# Antibody Fv variants against a Pseudomonas methyl-accepting chemotaxis protein

Target sequence: MTSANAVHITQIASLLRSLRDAVNELEQFELAHVKHLTGDQTVDSRQSLSQCFANFQNSITDMGNGLASVAVATGEVSEL

Starting Fv, numbered sequentially along each chain: VH: QVQLQESGPGLVKPSETLSLTCTVSGFSLSDDSLHWVRQAPGKGLEWLGVIYGGGSTQYNTPFTSRLTISVDTSKNQFSLKLSSVTAADTAVYYCARNPIFLRLHWGQGTLVTVSS VL: EIVLTQSPDFQSVTPKEKVTITCRASQSVGLLLHWYQQKPDQSPKLLIKHVKALESGIPSRFSGSGSGTDFTLTINSLEAEDAATYYCQQNHGAALTFGQGTKLEIK

Here is the predicted structure of the unmutated complex.
Amino acid sequence: MTSANAVHITQIASLLRSLRDAVNELEQFELAHVKHLTGDQTVDSRQSLSQCFANFQNSITDMGNGLASVAVATGEVSEL
Amino acid sequence: QVQLQESGPGLVKPSETLSLTCTVSGFSLSDDSLHWVRQAPGKGLEWLGVIYGGGSTQYNTPFTSRLTISVDTSKNQFSLKLSSVTAADTAVYYCARNPIFLRLHWGQGTLVTVSS
Amino acid sequence: EIVLTQSPDFQSVTPKEKVTITCRASQSVGLLLHWYQQKPDQSPKLLIKHVKALESGIPSRFSGSGSGTDFTLTINSLEAEDAATYYCQQNHGAALTFGQGTKLEIK
Repeated sequence: MTSANAVHITQIASLLRSLRDAVNELEQFELAHVKHLTGDQTVDSRQSLSQCFANFQNSITDMGNGLASVAVATGEVSEL
Repeated sequence: QVQLQESGPGLVKPSETLSLTCTVSGFSLSDDSLHWVRQAPGKGLEWLGVIYGGGSTQYNTPFTSRLTISVDTSKNQFSLKLSSVTAADTAVYYCARNPIFLRLHWGQGTLVTVSS
Repeated sequence: EIVLTQSPDFQSVTPKEKVTITCRASQSVGLLLHWYQQKPDQSPKLLIKHVKALESGIPSRFSGSGSGTDFTLTINSLEAEDAATYYCQQNHGAALTFGQGTKLEIK
């Protein structure tokens, strides 16, 4: 029988993969939209938006590394 | 199975732009990331940066002014461009996949020599 | 930036002896510390993930320990094929950093 910890680790792993997928899709859509703007203000907006997406990716990575550490500590690495 | 293969010219002239491609298969860009790492002859491993499937990047600080990493998801290809190269940029360049939870999967590496 | 400092930089070792390599992080990386082996003309090969979990196919003579800032790779009975350069690597965040490497040679 799979432990309750294993079920939650698997569930969080699935959610993190879905989150990264959604962030990637949003970035492609929003950067394509901003690409049609012109002028100095639009350059700043593209750079700021790109930084926001980098921050999202960093946060997802941090959560994934945290989950991996929990899985190692609890002996549930096989659930990843 | 996961496969990563670096390709590009083995020789680049000083002051020019080094361009490399990493062709990948066996994994989804949507839930993964790809890193570029290099190793100068006789030296250690140096991280250059990371890219995600949506195009977001993060670069190692010394390279922020010269480095561009990009992705073409339709071709399953990642690209590295390093401008204004010098002899110090001579190295074996690796692409590496970092699954969200665990370990790097490395390509075979490709030697790039910067010489006149 | 998290700096990883390995010790020693180089060691010449007699076969069947025990080898200890240390890695010190400039700030805590928790359990997010991994060990790689690299032989000449090859890409780095993962040995140990998350401090102490052996990668599949890695001989049991390899082991890892530590937490936070101080980590150790141990080879309990050195074999000739263990002559290589060893790196620690951390991923506390998106950026990767590597130790400077420890080169092992056989006497």

Every structure and outcome here comes from computational modelling of the binding interface, not from measurement.

## Design 1: heavy G55I

What happens when heavy G55 in CDR-H2 becomes isoleucine?

Prediction: Heavy G55I ranks worse than the starting design, which remains the parent. Glycine only grazes target E27, and the mutant cannot be placed reliably on the target. A branched side chain may crowd the loop or alter its shape.

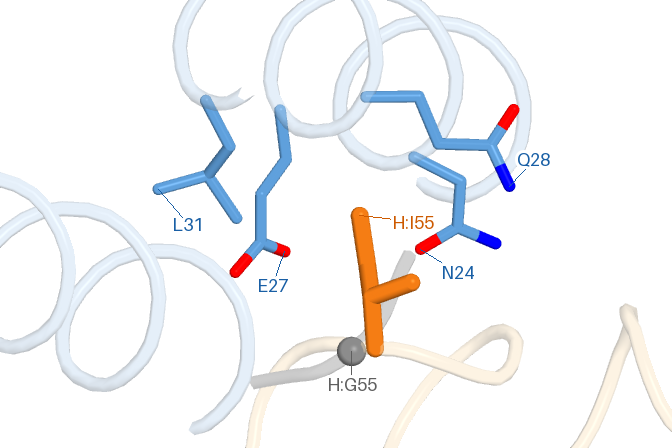
Heavy G55I is shown with the old residue in gray, the new one in orange, and target N24, E27, Q28 and L31 in blue. Dashes in these pictures mark polar contacts in a single prediction; the discussion ignores those that don't recur across predictions.

## Design 2: heavy Y52R

How does arginine compare with tyrosine at heavy 52 in CDR-H2?

Prediction: Heavy Y52R is computed to be unfavorable. Tyrosine rests against target R20 and Q57 and hydrogen-bonds to target T61. The mutant's placement is uncertain, so repulsion from target R20 is only a possible cause.

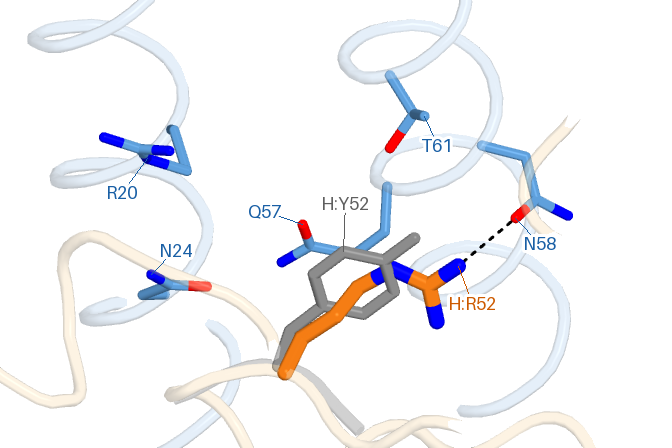
Heavy Y52R appears with target R20, Q57 and T61.

## Design 3: heavy S56R

What does arginine do in place of heavy S56 in CDR-H2?

Prediction: Predicted affinity is lower with heavy S56R. Serine hydrogen-bonds to target E27 through both backbone and side chain, and touches target F53. The mutant yields no dependable complex, perhaps because arginine is too long to reproduce this close fit.

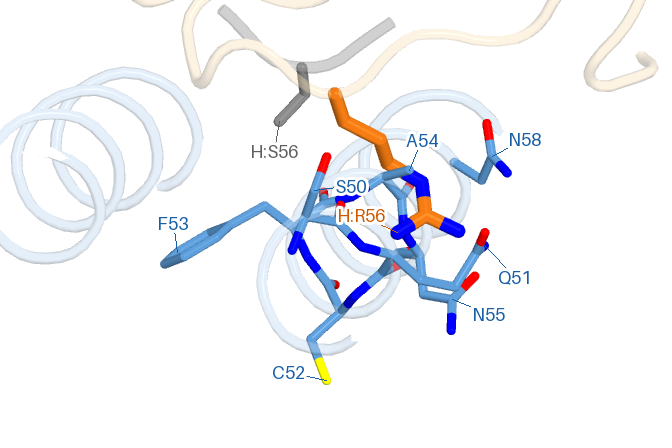
Heavy S56R is overlaid on the parent's pose, with target S50, F53 and A54.

## Design 4: heavy G54R

How does a positive charge fare at heavy 54 in CDR-H2?

Prediction: Heavy G54R ranks worse. Glycine makes a backbone hydrogen bond to target N24, whereas the mutant has no well-defined binding mode. A long side chain may obstruct the backbone's approach.

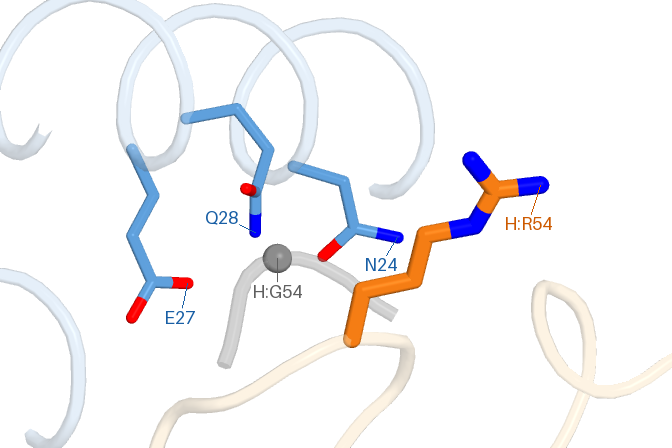
Heavy G54R is drawn with target N24, E27 and Q28.

## Design 5: heavy G54D

What about a negative charge at the same position?

Prediction: Heavy G54D ranks far worse. The model cannot settle on a complex, leaving the fate of the bond to target N24 unknown. Aspartate may add repulsion from nearby target E27 to the cost of fitting a side chain here.

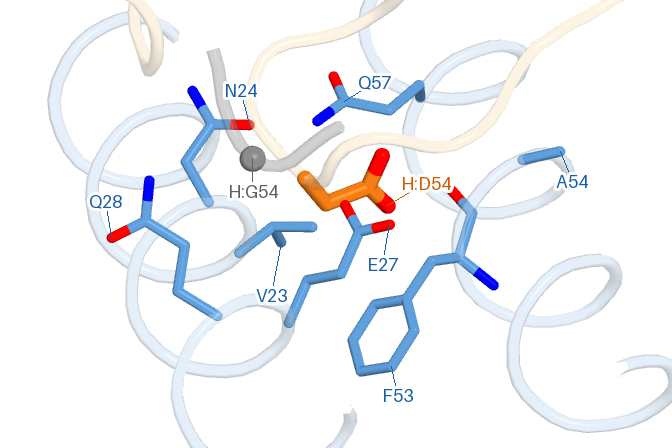
Heavy G54D is superimposed on the parent's pose, with target N24, E27 and Q28.

## Design 6: heavy G54Y

What follows from an aromatic ring at heavy 54?

Prediction: Heavy G54Y is computed to be unfavorable. Glycine's backbone bond to target N24 again gives way to an uncertain placement. Three different chemistries all rank below glycine, suggesting a constraint of space or backbone shape.

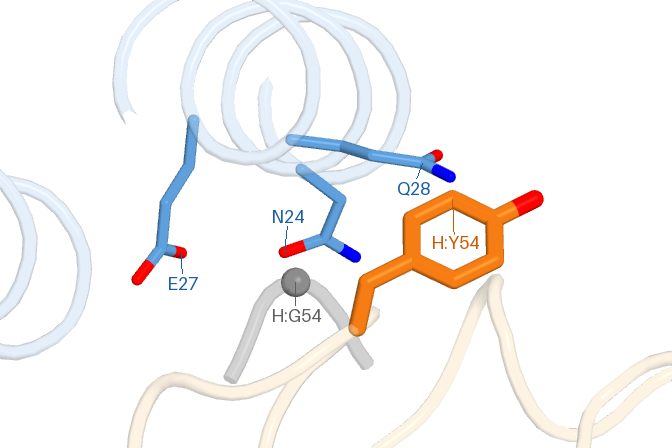
Heavy G54Y is shown beside target N24, E27 and Q28.

## Design 7: heavy Y52N

How does a smaller, neutral amide serve at heavy 52?

Prediction: Heavy Y52N ranks about level with the parent and is not kept. Asparagine retains contact with target Q57 but loses the contact with target R20 and the hydrogen bond to target T61. That bond therefore seems to contribute little.

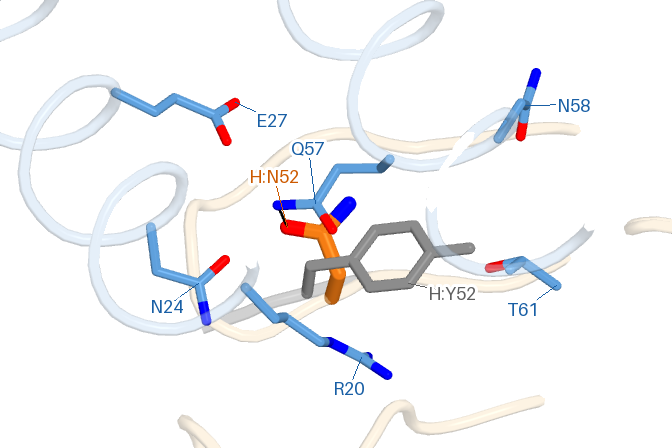
Heavy Y52N appears alongside target R20, Q57 and T61.

## Design 8: heavy Y52W

How does a larger ring serve at heavy 52?

Prediction: Predicted affinity is higher with heavy Y52W, and this design becomes the parent. Like tyrosine, tryptophan lies against target R20 and Q57, although it lacks the hydrogen bond to target T61. Its broader ring may cover those long side chains more fully.

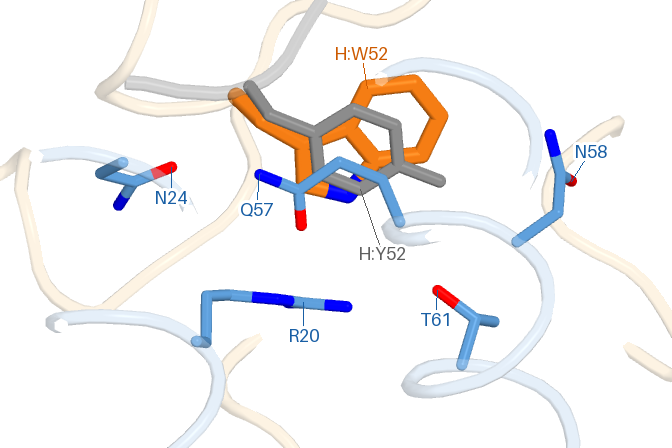
Heavy Y52W is drawn with target R20, Q57, N58 and T61.

## Design 9: light N91Q

What comes of lengthening the amide at light 91 in CDR-L3?

Prediction: Light N91Q ranks better and joins heavy Y52W in the parent. Asparagine makes a backbone hydrogen bond to target N65, while glutamine only brushes target T61 and N65. Light H92 also loses its backbone bond to target N65, but light G93 and A94 gain backbone bonds to target D62 and N58, respectively. The benefit may come from the whole loop settling differently.

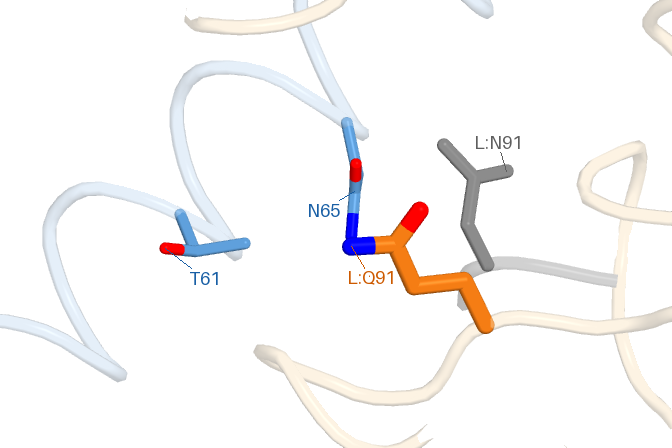
Light N91Q is shown with target T61 and N65.

## Design 10: heavy L102Y

What does tyrosine do at heavy 102 in CDR-H3?

Prediction: Heavy L102Y is computed to be roughly neutral, so leucine stays. Neither residue holds a consistent contact with the target, which may explain the indifference. Elsewhere, light L31 loses contact with target S69.

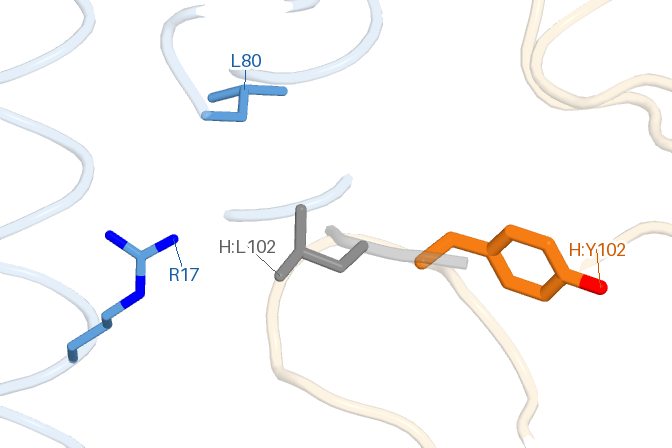
Heavy L102Y appears with target R17 and L80.

## Design 11: heavy G54H

How does histidine compare with glycine at heavy 54?

Prediction: Heavy G54H ranks worse. Histidine touches target N24 and Q28, and light K52 gains contact with target V72. However, the backbone hydrogen bonds from heavy 54 to target N24 and from heavy G53 to target Q28 disappear. The new packing apparently does not repay their loss.

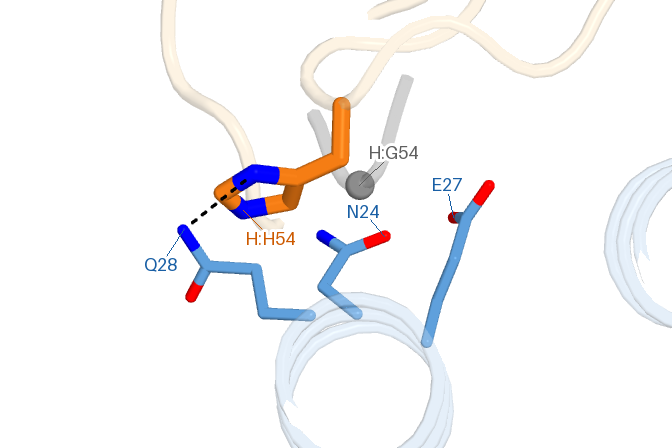
Heavy G54H is drawn beside target N24, E27 and Q28.

## Design 12: light K49A

What happens when framework residue light K49 shrinks to alanine?

Prediction: Light K49A leaves predicted affinity about the same and is not carried forward. Lysine only skims target V77, and alanine has no lasting contact, suggesting a peripheral position. Heavy I100 loses contact with target R17 at no evident cost.

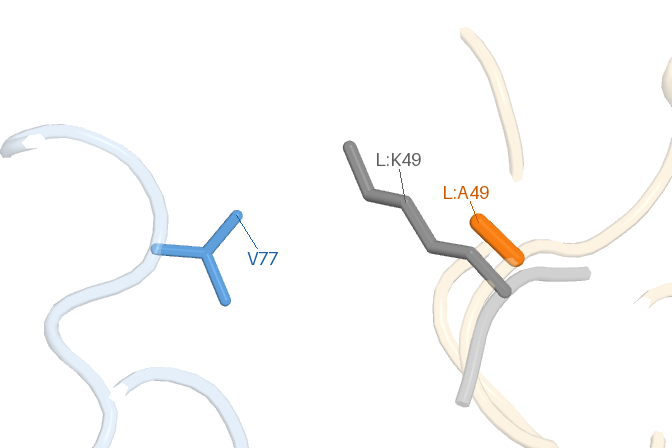
Light K49A is shown with target V77.

## Design 13: light L32A

What is the effect of trimming light L32 in CDR-L1?

Prediction: Light L32A ranks about even, and the parent is unchanged. Leucine leans on target N65, whereas alanine just reaches target S69. New contacts of heavy I100 with target I60 and light A53 with target V72 may offset the loss.

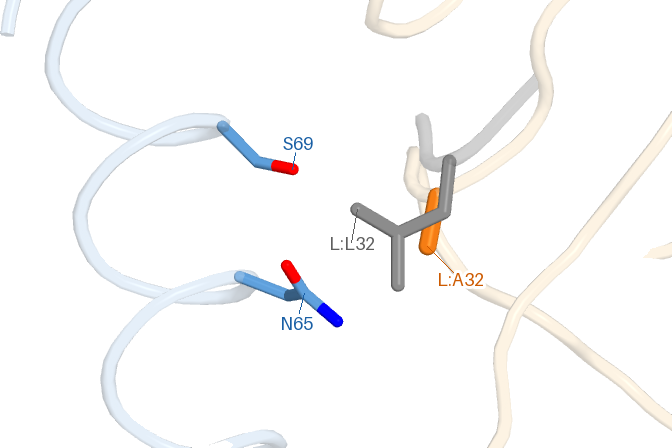
Light L32A appears with target N65 and S69.

## Design 14: heavy S33D

How does aspartate fare at heavy 33 in CDR-H1?

Prediction: Heavy S33D is computed to be favorable and enters the parent. Serine scarcely meets target R20, but aspartate forms a salt bridge with it, and also touches and hydrogen-bonds to target T61. Heavy D31 gains a backbone bond to target R20, heavy W52 reaches target N58, and heavy F101 trades target G64 for I9. Pairing a carboxylate with the arginine's positive charge is the likeliest reason for the gain.

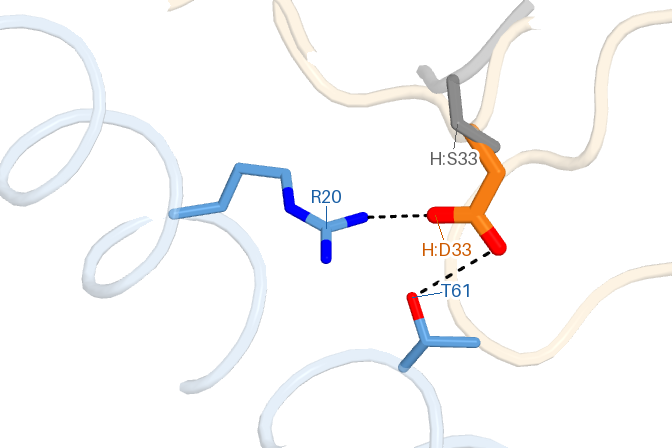
Heavy S33D is drawn with target R20 and T61.

## Design 15: heavy S30D

What does the same substitution do at heavy 30 in CDR-H1?

Prediction: Predicted affinity is essentially unchanged with heavy S30D, so serine stays. Both residues hydrogen-bond to target N24 through the backbone, which probably makes the side chain less important. Heavy D31 gains contact with target R17 without a clear benefit.

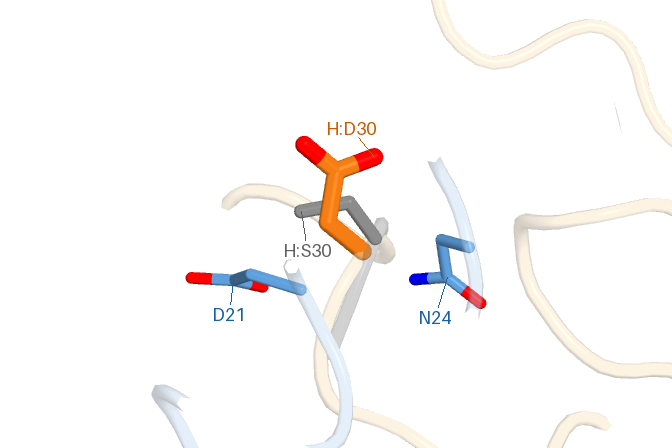
Heavy S30D is shown beside target D21 and N24.

## Design 16: heavy G54V

How does a compact hydrophobic residue fare at heavy 54?

Prediction: Heavy G54V ranks worse. Valine sits against target E27 and Q28, but the backbone bond to target N24 is lost, as is the one from heavy G53 to target Q28. As with histidine, the side chain seems to hold the loop away from the helix.

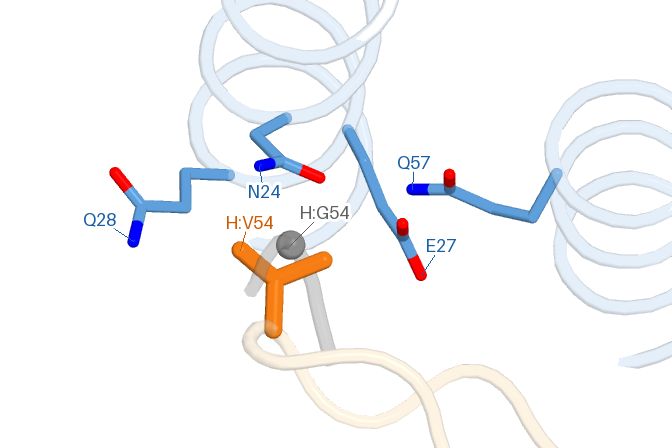
Heavy G54V appears with target N24, E27, Q28 and Q57.

## The final design: heavy S33D, heavy Y52W and light N91Q

Design 14, which carries these three mutations, is the best overall. It ranks far better than the start, and its interface is predicted with confidence.

Final sequence: VH: QVQLQESGPGLVKPSETLSLTCTVSGFSLSDDDLHWVRQAPGKGLEWLGVIWGGGSTQYNTPFTSRLTISVDTSKNQFSLKLSSVTAADTAVYYCARNPIFLRLHWGQGTLVTVSS VL: EIVLTQSPDFQSVTPKEKVTITCRASQSVGLLLHWYQQKPDQSPKLLIKHVKALESGIPSRFSGSGSGTDFTLTINSLEAEDAATYYCQQQHGAALTFGQGTKLEIK

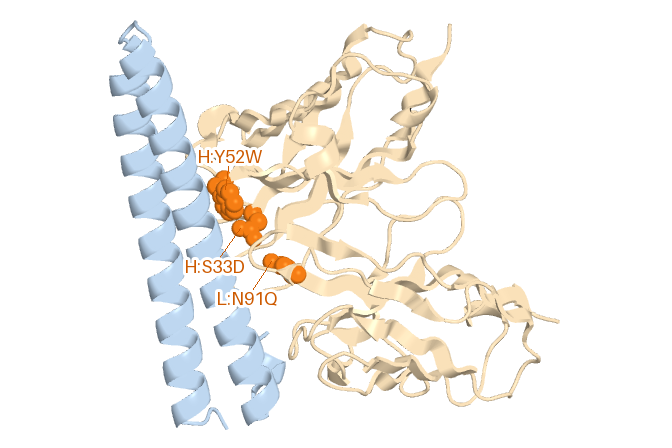
The whole final complex shows the target in pale blue and the binder in pale orange, with side chains that differ from the start as orange spheres.

## What this target wants from a binder

On this mostly helical surface, the predictions favor aspartate at heavy 33, paired with target R20 and T61, and tryptophan at heavy 52, which finally rests against target A54, Q57 and N58. They also favor glutamine at light 91. In the final model it hydrogen-bonds to target N65, while the neighboring light backbone bonds to target N65 and N58.

In CDR-H2, the predictions favor small residues. Heavy G53, G54 and S56 hydrogen-bond to target Q28, N24 and E27, respectively, and every replacement tried at heavy 54 ranks worse, especially aspartate. The models also argue against isoleucine at heavy 55 and arginine at heavy 52 or 56.

Heavy I100 and F101 supply hydrophobic contact, the first around target L16 and the second around target I9, L67 and L80, although no mutation tests them. The substitutions tried at heavy 30 and 102 and at light 32 and 49 make little difference to predicted affinity.